# Mutating a helical minibinder against an acyl-CoA dehydrogenase domain

The starting design was a 66-residue minibinder with two main helices, set against an acyl-CoA dehydrogenase/oxidase C-terminal domain-containing protein from Actinomycetota.

Target sequence: MLPADAVVGQIDQGWRQLMAGLNMERLILASLMLGTAQRAFDDVVDYVKNRRQFRRPIGSFQVIRHRLADLATEIECARLLVYDTAAQVDRSPDTMLPRESSMAKLKATETARRVTLDAMQMMGGYGYATEFDMERLVRSSVVSTVYGGTSEIQREIIAKTYGLSDQLR

Starting design: DFFDEFEFDFDGTFAGLVADLYDFYQELARLLSDDDDSEELLRRARAFIRRKVQKFLENLARRRSQ

Here is the predicted structure of the unmutated complex.
Amino acid sequence: MLPADAVVGQIDQGWRQLMAGLNMERLILASLMLGTAQRAFDDVVDYVKNRRQFRRPIGSFQVIRHRLADLATEIECARLLVYDTAAQVDRSPDTMLPRESSMAKLKATETARRVTLDAMQMMGGYGYATEFDMERLVRSSVVSTVYGGTSEIQREIIAKTYGLSDQLR
Amino acid sequence: DFFDEFEFDFDGTFAGLVADLYDFYQELARLLSDDDDSEELLRRARAFIRRKVQKFLENLARRRSQ
């Protein structure tokens, strides 16, 4: 069972009623996915510092450290979106934030998916036979693109806030 | 155990809840890497998160009714 699915996919009627009319469900899921992304990132950073090929840690190769720099940047972008949107909820708790909450959920879940898949790839090869871990995180991240409205649904919500839909002529 | 000892640094704001949930899940993901019985851990995590979120929402609703 995947972490996001365990929390969101088993929500009962009382939970949904409490969260109705608020932006919180998307942001709660996003915060959980950020935690997953950060864990996967920290694990792969530690891995590449210690795994050696060609007589040096693989983290010393430019292609590896540049990929990790990109992933770190994606995590920070997702974190800033989630936290800024949560701050907006605190300032105006009755305000609907469809653009902001959908952007935060979309970015956090897609970032978690990318980070976990890239981490698993970098830890593959000779390190793949370990006790992981990363496979469980990958499954969690893939499920998160489904629960709380799919990533495609988030994209449609965002587009609608800019006046973009099938009805545009 | 982990759930009893994990403290939310909850300040009554939603931003604070989000930060605590991020910290909680980061550590939960670490435990899932090390534990053979992940299904029971996930069940406990769901109940824990639900209690914290429900408490926050109840406090928010109480403040709105005043």
């Amino acid at each position: 069972m995947l972490p996001a699915d365990a929390v969101v996919g088993q929500i009962d009627q009382g939970w949904r009623q409490l969260m109705a009319g608020l932006n919180m469900e998307r942001l709660i899921l996003a915060s959980l996915m950020l935690g997953t992304a950060q864990r996967a990132f920290d694990d792969v950073v530690d891995y590449v510092k210690n795994r050696r090929q060609f007589r040096r840690p693989i983290g010393s190769f430019q292609v590896i450290r540049h990929r990790l720099a990109d992933l770190a940047t994606e995590i920070e972008c997702a974190r800033l979106l989630v936290y800024d949107t949560a701050a907006q909820v605190d300032r105006s708790p009755d305000t609907m934030l469809p653009r902001e909450s959908s952007m935060a959920k979309l970015k956090a879940t897609e970032t978690a998916r990318r980070v976990t898949l890239d981490a698993m790839q970098m830890m593959g090869g000779y390190g793949y036979a370990t006790e992981f871990d990363m496979e469980r995180l990958v499954r969690s991240s893939v499920v998160s693109t489904v629960y709380g409205g799919t990533s495609e649904i988030q994209r449609e919500i965002i587009a609608k806030t800019y006046g973009l839909s099938d009805q545009l002529r | 155990d982990f759930f009893d000892e994990f403290e939310f640094d909850f300040d009554g704001t939603f931003a604070g809840l989000v930060a605590d949930l991020y910290d909680f899940y980061q550590e939960l993901a670490r435990l899932l890497s090390d534990d053979d019985d992940s299904e029971e851990l996930l069940r406990r995590a769901r109940a824990f998160i639900r209690r914290k979120v429900q408490k926050f929402l109840e406090n928010l609703a109480r403040r709105r009714s005043q």

The binder's first helix lay along the target's helices. At one end, the backbone of binder F14 and A15 hydrogen-bonded to target D90. In the middle, binder V18, L21 and Y25 met a largely nonpolar surface that included target I28, L32 and Y83, and farther along, binder Y22, Q26, A29 and R30 reached the area around target Q38 and R39. The second helix covered target W15, L18, M24 and I28, ending with a salt bridge from binder R64 to target D94.

All structures and effects described here were computed, with each predicted complex judged at its interface, and none was measured. Each design was compared with the parent sequence, meaning the best one up to that point. Mutated positions always belong to the binder.

## 1. Q26->D/D34->E/R50->E

In the first helix, Q26 rested against target G35 and Q38, while D34 made no lasting contact. In the second, R50 lay on target W15.

The predicted effect was strongly negative, and the binder could not be placed reliably. The mutations added negative charge to an already acidic binder and shortened the reach of position 26, either of which may have hurt.

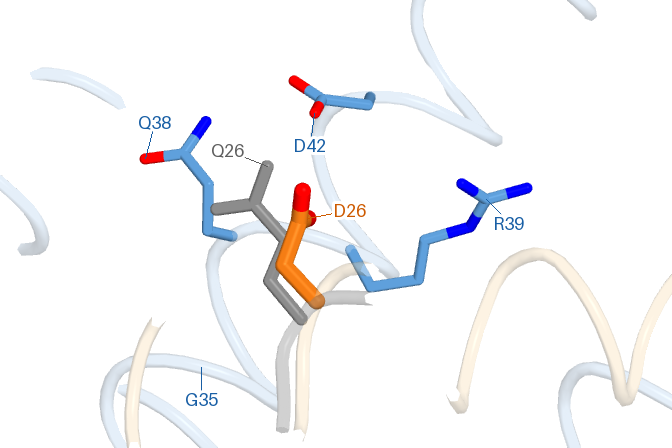
Q26->D near target G35, Q38, R39 and D42, with the old side chain in gray, the new one in orange and target residues in blue. The close-ups each come from a single predicted structure, whose polar contacts are dashed; the description keeps to bonds found in a majority of the models.

## 2. F14->N/A19->I/A29->Y

F14 sat among target M24, L27, I28, A86 and V89. A19 only grazed target Y83, and A29 touched target R39.

This design was predicted to bind far more weakly, with no dependable pose. A polar asparagine in a greasy patch was a plausible cause, though the two enlarged alanines could also have crowded the interface.

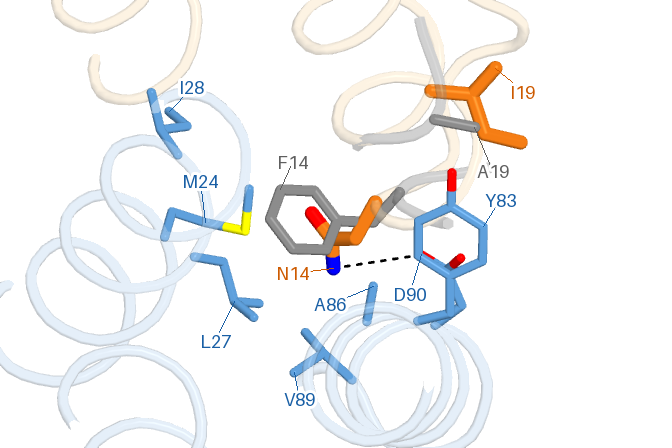
F14->N and A19->I with target M24, L27, I28, Y83, A86, V89 and D90.

## 3. A15->G/R30->E/L42->K

A15 touched target A86 and bonded through its backbone to target D90. R30 lay against target R39, a like charge, and L42 had no regular partner.

The predicted effect was again strongly negative, and no convincing complex emerged. Glutamate might have complemented target R39, but glycine tends to loosen a helix and lysine may have disturbed the binder's own packing, so any benefit could have been hidden.

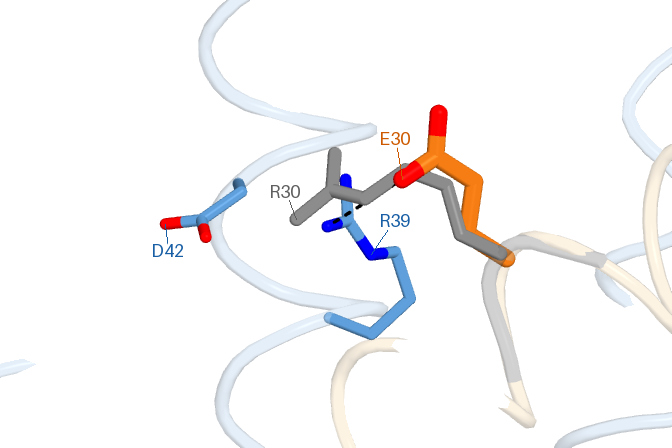
R30->E beside target R39 and D42.

## 4. Q26->N/L57->Y

Q26 contacted target G35 and Q38, and L57, in the second helix, spanned target L18 and M24.

Predicted binding was weaker. N26 hydrogen-bonded to the backbone of target G35 but no longer reached Q38, and Y57 kept only target M24. Binder Y22 also lost its hydrogen bond to target Q38. The reduced packing at both mutated sites probably outweighed the new bond.

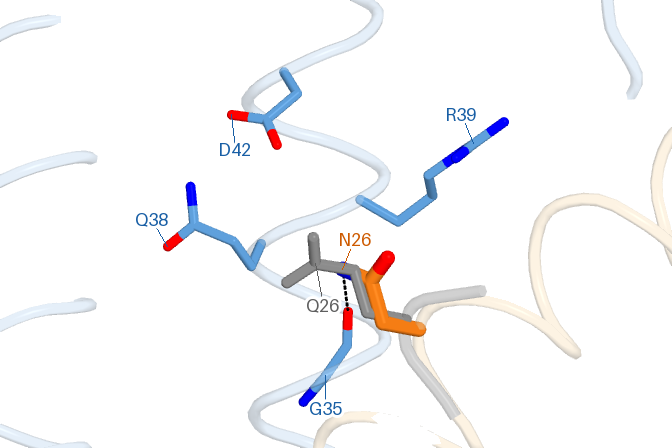
Q26->N with target G35, Q38, R39 and D42.

## 5. F14->L/V18->M/F56->Y

F14 occupied the patch between target M24 and V89, and V18, a turn away, touched target S31, Y83 and A86. F56 lay on target M24.

The predicted effect was positive, and this became the parent sequence. The binder shifted, with L14 keeping target M24, A86, V89 and the backbone bond to D90. M18 reached target L27, I28, S31, V82 and Y83, and Y56 added target L22. Some packing was lost elsewhere, while binder Q26 gained a backbone bond to target R39. Flexible methionine seemingly took over space vacated by the phenylalanine ring, although no mutation was tested alone.

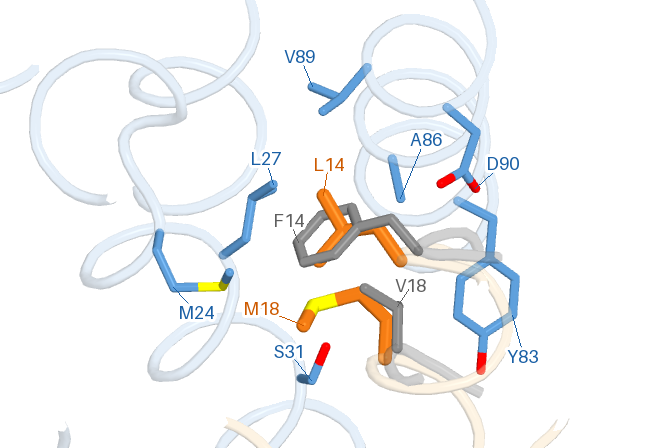
F14->L and V18->M among target M24, L27, S31, Y83, A86, V89 and D90.

## 6. E27->D/D34->N/R50->L

In the new parent sequence, E27 formed a salt bridge with target R39, D34 brushed target R136, and R50 had no consistent contact.

The predicted effect was about neutral, so the parent sequence stayed. L50 settled on target W15 and L18, and binder V53 regained target I28, but D27 and N34 touched nothing steadily. Added nonpolar packing may have offset the loss of the salt bridge and of binder Q26's backbone bond.

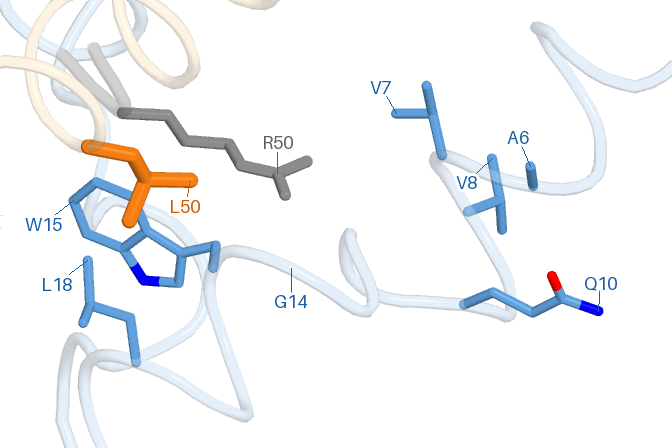
R50->L with target A6, V7, V8, Q10, W15 and L18.

## 7. A29->G/I49->P

A29 in the first helix rested on target R39, and I49 in the second on target L32.

The design was predicted to bind more weakly. G29 hardly reached target R39, P49 met target V7 instead of L32, and binder E27 lost its salt bridge. A few contacts appeared elsewhere, but glycine and proline both destabilize helices, which likely counted for more.

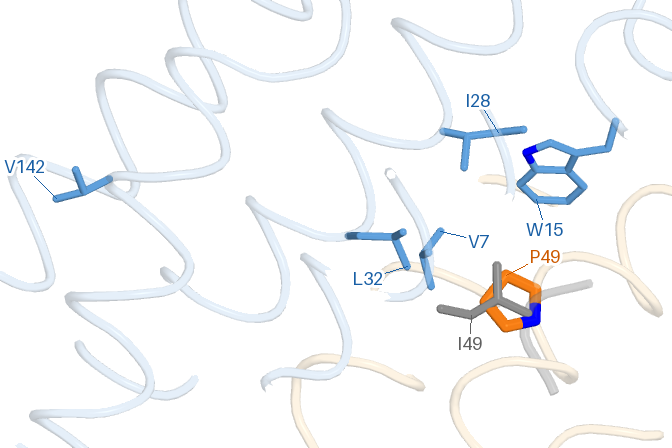
I49->P with target V7, W15, I28, L32 and V142.

## 8. A15->L/Y22->F

A15 now offered only its backbone bond to target D90. Y22 lay across target L34, G35 and Q38 and hydrogen-bonded to Q38.

Tighter binding was predicted, and both mutations were carried forward. L15 kept the backbone bond and added packing on target Y83, while F22 kept the same packing partners without the hydrogen bond. Binder M18 gained a backbone bond to target S31, and binder V53 met target I28. Better nonpolar coverage was the likely advantage, and the tyrosine hydroxyl appeared dispensable.

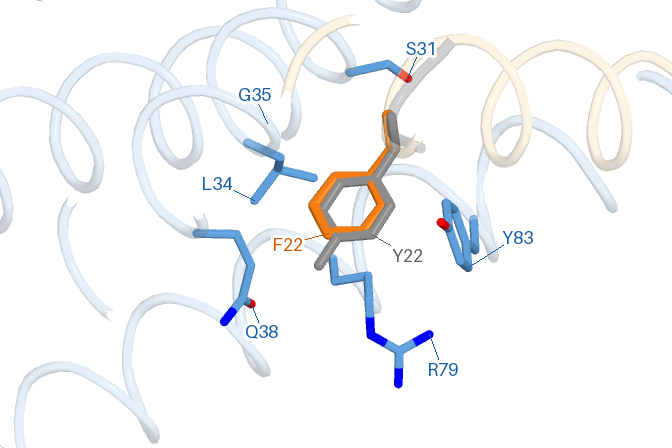
Y22->F with target S31, L34, G35, Q38, R79 and Y83.

## 9. L17->I/F22->W/L60->F

L17 skimmed target M24, F22 covered target L34, G35 and Q38, and L60 touched target P93.

The predicted effect was strongly negative, leaving no trustworthy pose. Tryptophan may have been too bulky over target G35, where the helices came close, but the other two mutations could also have been responsible.

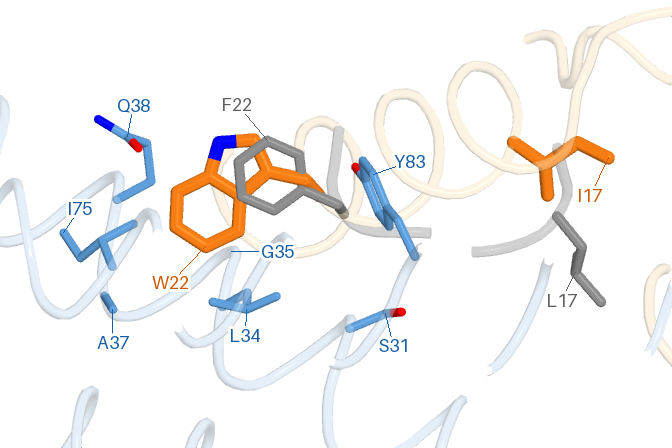
F22->W and L17->I, laid onto the parent's pose, with target S31, L34, G35, Q38, I75 and Y83.

## 10. M18->L/D36->W/Y56->N

M18 nestled among target L27, I28, V82 and Y83. D36, in the loop between the helices, had no stable contact, and Y56 lay on target M24.

Much weaker binding was predicted, and the binder's position was uncertain. Branched leucine may have fitted less well than methionine, and asparagine offered little to cover target M24.

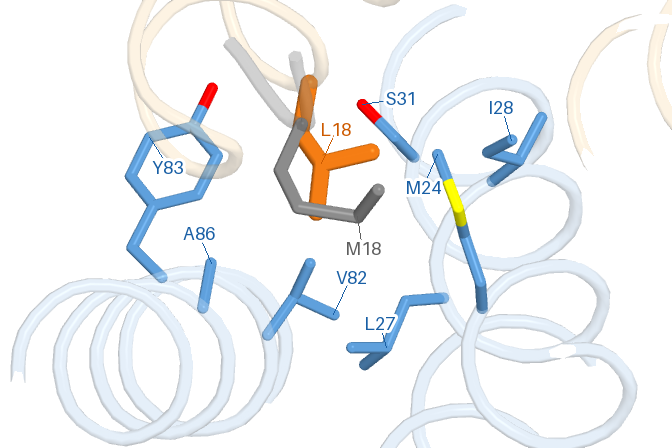
M18->L among target M24, L27, I28, S31, V82, Y83 and A86.

## 11. F3->P/S33->A

F3, near the N-terminus, stayed clear of the target. S33, at the end of the first helix, lightly touched target D133, R136 and L137.

Here the predicted effect was negative. P3 remained out of contact and A33 rested on target D133. Elsewhere, binder Q26 lost a hydrogen bond to target D42 and other packing was exchanged, but these small changes did not clearly explain the result.

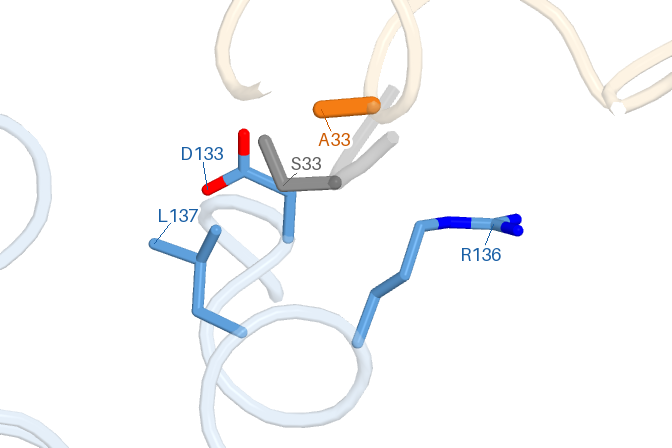
S33->A near target D133, R136 and L137.

## 12. L32->F/Y56->I/R64->M

L32 was at the fringe of target R136 and S140. Y56 covered target M24, and R64 paired with target D94.

This design was predicted to bind much more weakly. F32 met target M1, I56 lost steady contact, and M64 moved onto target L18. Giving up both the aromatic packing and the salt bridge probably loosened that end of the second helix.

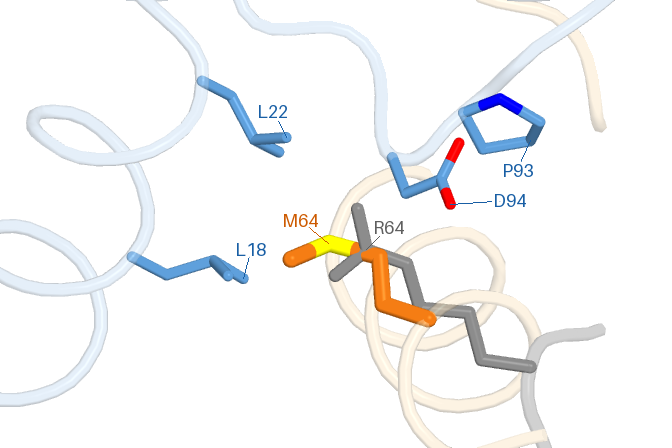
R64->M with target L18, L22, P93 and D94, the old binder laid onto the new pose.

## 13. F22->W/R30->V/R46->K

F22 lay over target L34, G35 and Q38, R30 sat against target R39, and R46 just reached target V142 and V146.

The predicted effect was large and negative. Yet W22 added target R79 and Y83, V30 kept its packing without the like charge, and K46 touched target V7 and bonded to the backbone of Q10. Binder Q26 lost its bond to target D42, as in design 11. Otherwise the contacts offered little explanation, though both designs containing W22 fared poorly.

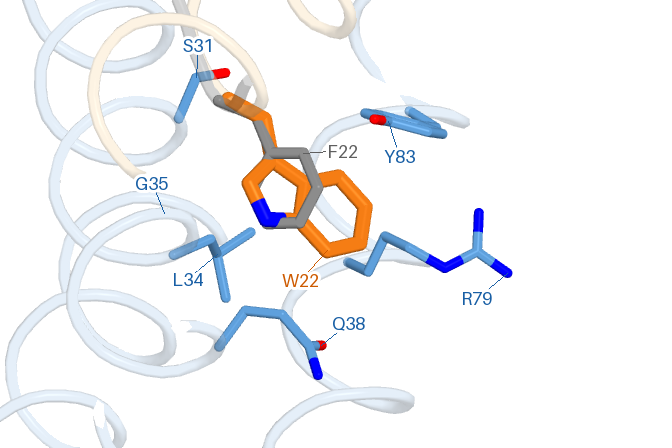
F22->W with target S31, L34, G35, Q38, R79 and Y83.

## 14. L14->N/Y56->M/R64->N

L14 contacted target M24, A86 and V89, Y56 shared target M24, and R64 held the salt bridge to target D94.

Predicted binding was far weaker. N14 gained a hydrogen bond to target D90 but lost V89, M56 only brushed target L22, and N64 had no partner. One extra polar bond apparently could not repay the lost nonpolar cover and charge pairing, a pattern consistent with designs 2 and 12.

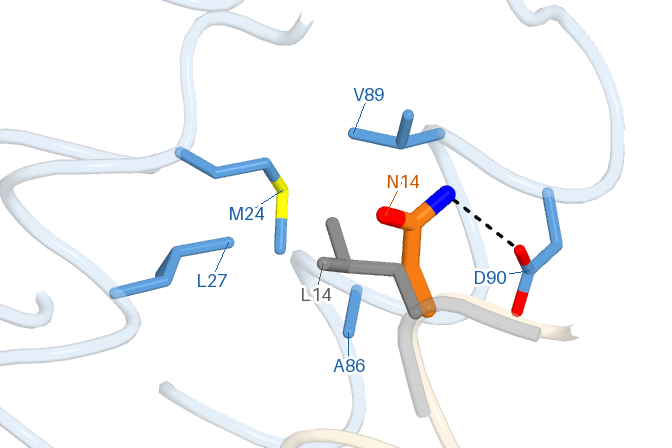
L14->N with target M24, L27, A86, V89 and D90.

## 15. S38->W/I49->W

Both positions lay in the second helix. S38 made no sustained contact, and I49 touched only target L32.

The predicted effect was positive, making this the new parent sequence. W38 lay against target P3, R136 and R139, and W49 bridged target V8, W15, I28 and L32. Binder R46 bonded to the backbone of target Q10, and binder R50 formed a salt bridge with target D12, while contacts with target Y83 and P93 thinned. The large rings probably helped by extending the interface toward the target's N-terminal loop.

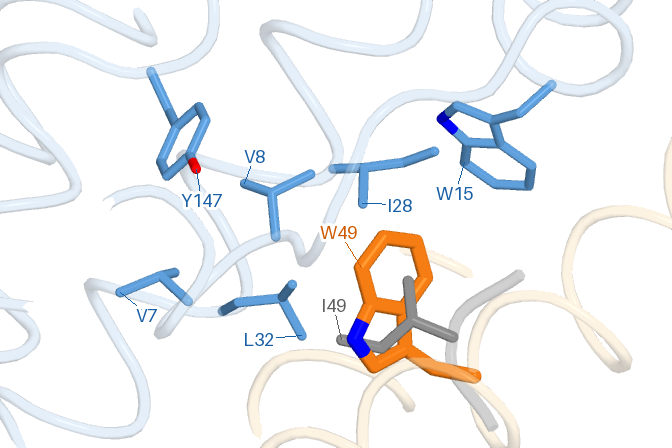
I49->W among target V7, V8, W15, I28, L32 and Y147.

## 16. F10->H/Q26->D/S33->Q

F10, in the opening loop, had no regular contact. Q26 touched target G35, Q38 and R39 and hydrogen-bonded to D42, and S33 rested on target D133.

A far weaker interaction was predicted, without a credible pose. As in design 1, aspartate at 26 would have put a negative charge near target D42, a plausible cause that neither design isolated.

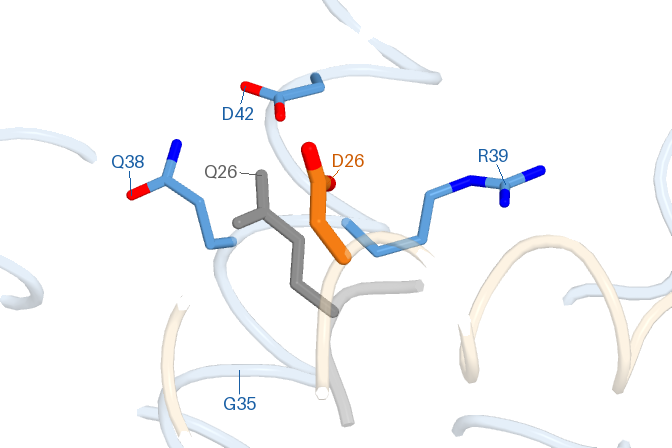
Q26->D, laid onto the parent's pose, with target G35, Q38, R39 and D42.

## 17. Y25->G/W49->I

Y25 lay on target L32 and M33 and bonded to the backbone of V7. W49 contacted target V8, W15, I28 and L32.

Predicted binding was essentially unchanged, and the parent sequence was kept. G25 scarcely touched the target, I49 retained only target L32, and binder Q26 and R46 lost hydrogen bonds. The contacts did not explain this tolerance. It hinted that W38 mattered more than W49 in design 15, though the accompanying glycine left that uncertain.

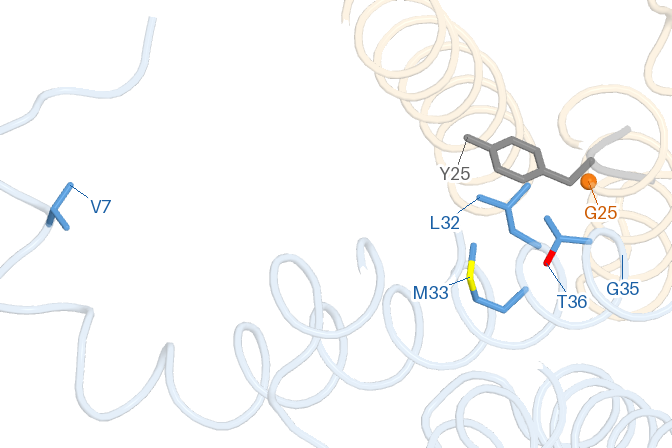
Y25->G with target V7, L32, M33, G35 and T36.

## The final design and what the target favored

Design 15 was the best overall, with a confidently modelled interface, and was predicted to bind far more tightly than the start. It carried F14->L/A15->L/V18->M/Y22->F/S38->W/I49->W/F56->Y.

Final design: DFFDEFEFDFDGTLLGLMADLFDFYQELARLLSDDDDWEELLRRARAFWRRKVQKYLENLARRRSQ

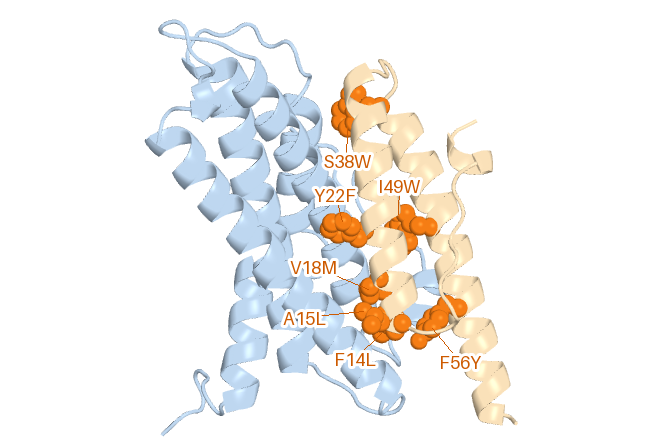
The whole final complex, with the target in pale blue, the binder in pale orange and side chains that differ from the start as orange spheres.

The predictions favored a nonpolar first-helix face, anchored by backbone bonds from binder 14 and 15 to target D90. That meant leucines at those positions, a flexible methionine at 18 between target L27 and Y83, and phenylalanine at 22 over target G35. At the polar edge, they favored a long, neutral glutamine at binder 26, within reach of target Q38 and D42.

On the second helix, the predictions favored tryptophan at binder 38 against target P3, R136 and R139, an aromatic ring at 56 and leucine at 57 on target M24, and arginine at 64 for target D94. The rings at binder 25 and 49 made many contacts but appeared less necessary.

Because mutations came in groups, the cautions are inferences. The predictions disfavored designs with asparagine at binder 14, tryptophan at 22, a shorter or acidic side chain at 26, no ring at 56 or no positive charge at 64. Glycine or proline within the helices usually accompanied weaker predicted binding, with position 25 the exception.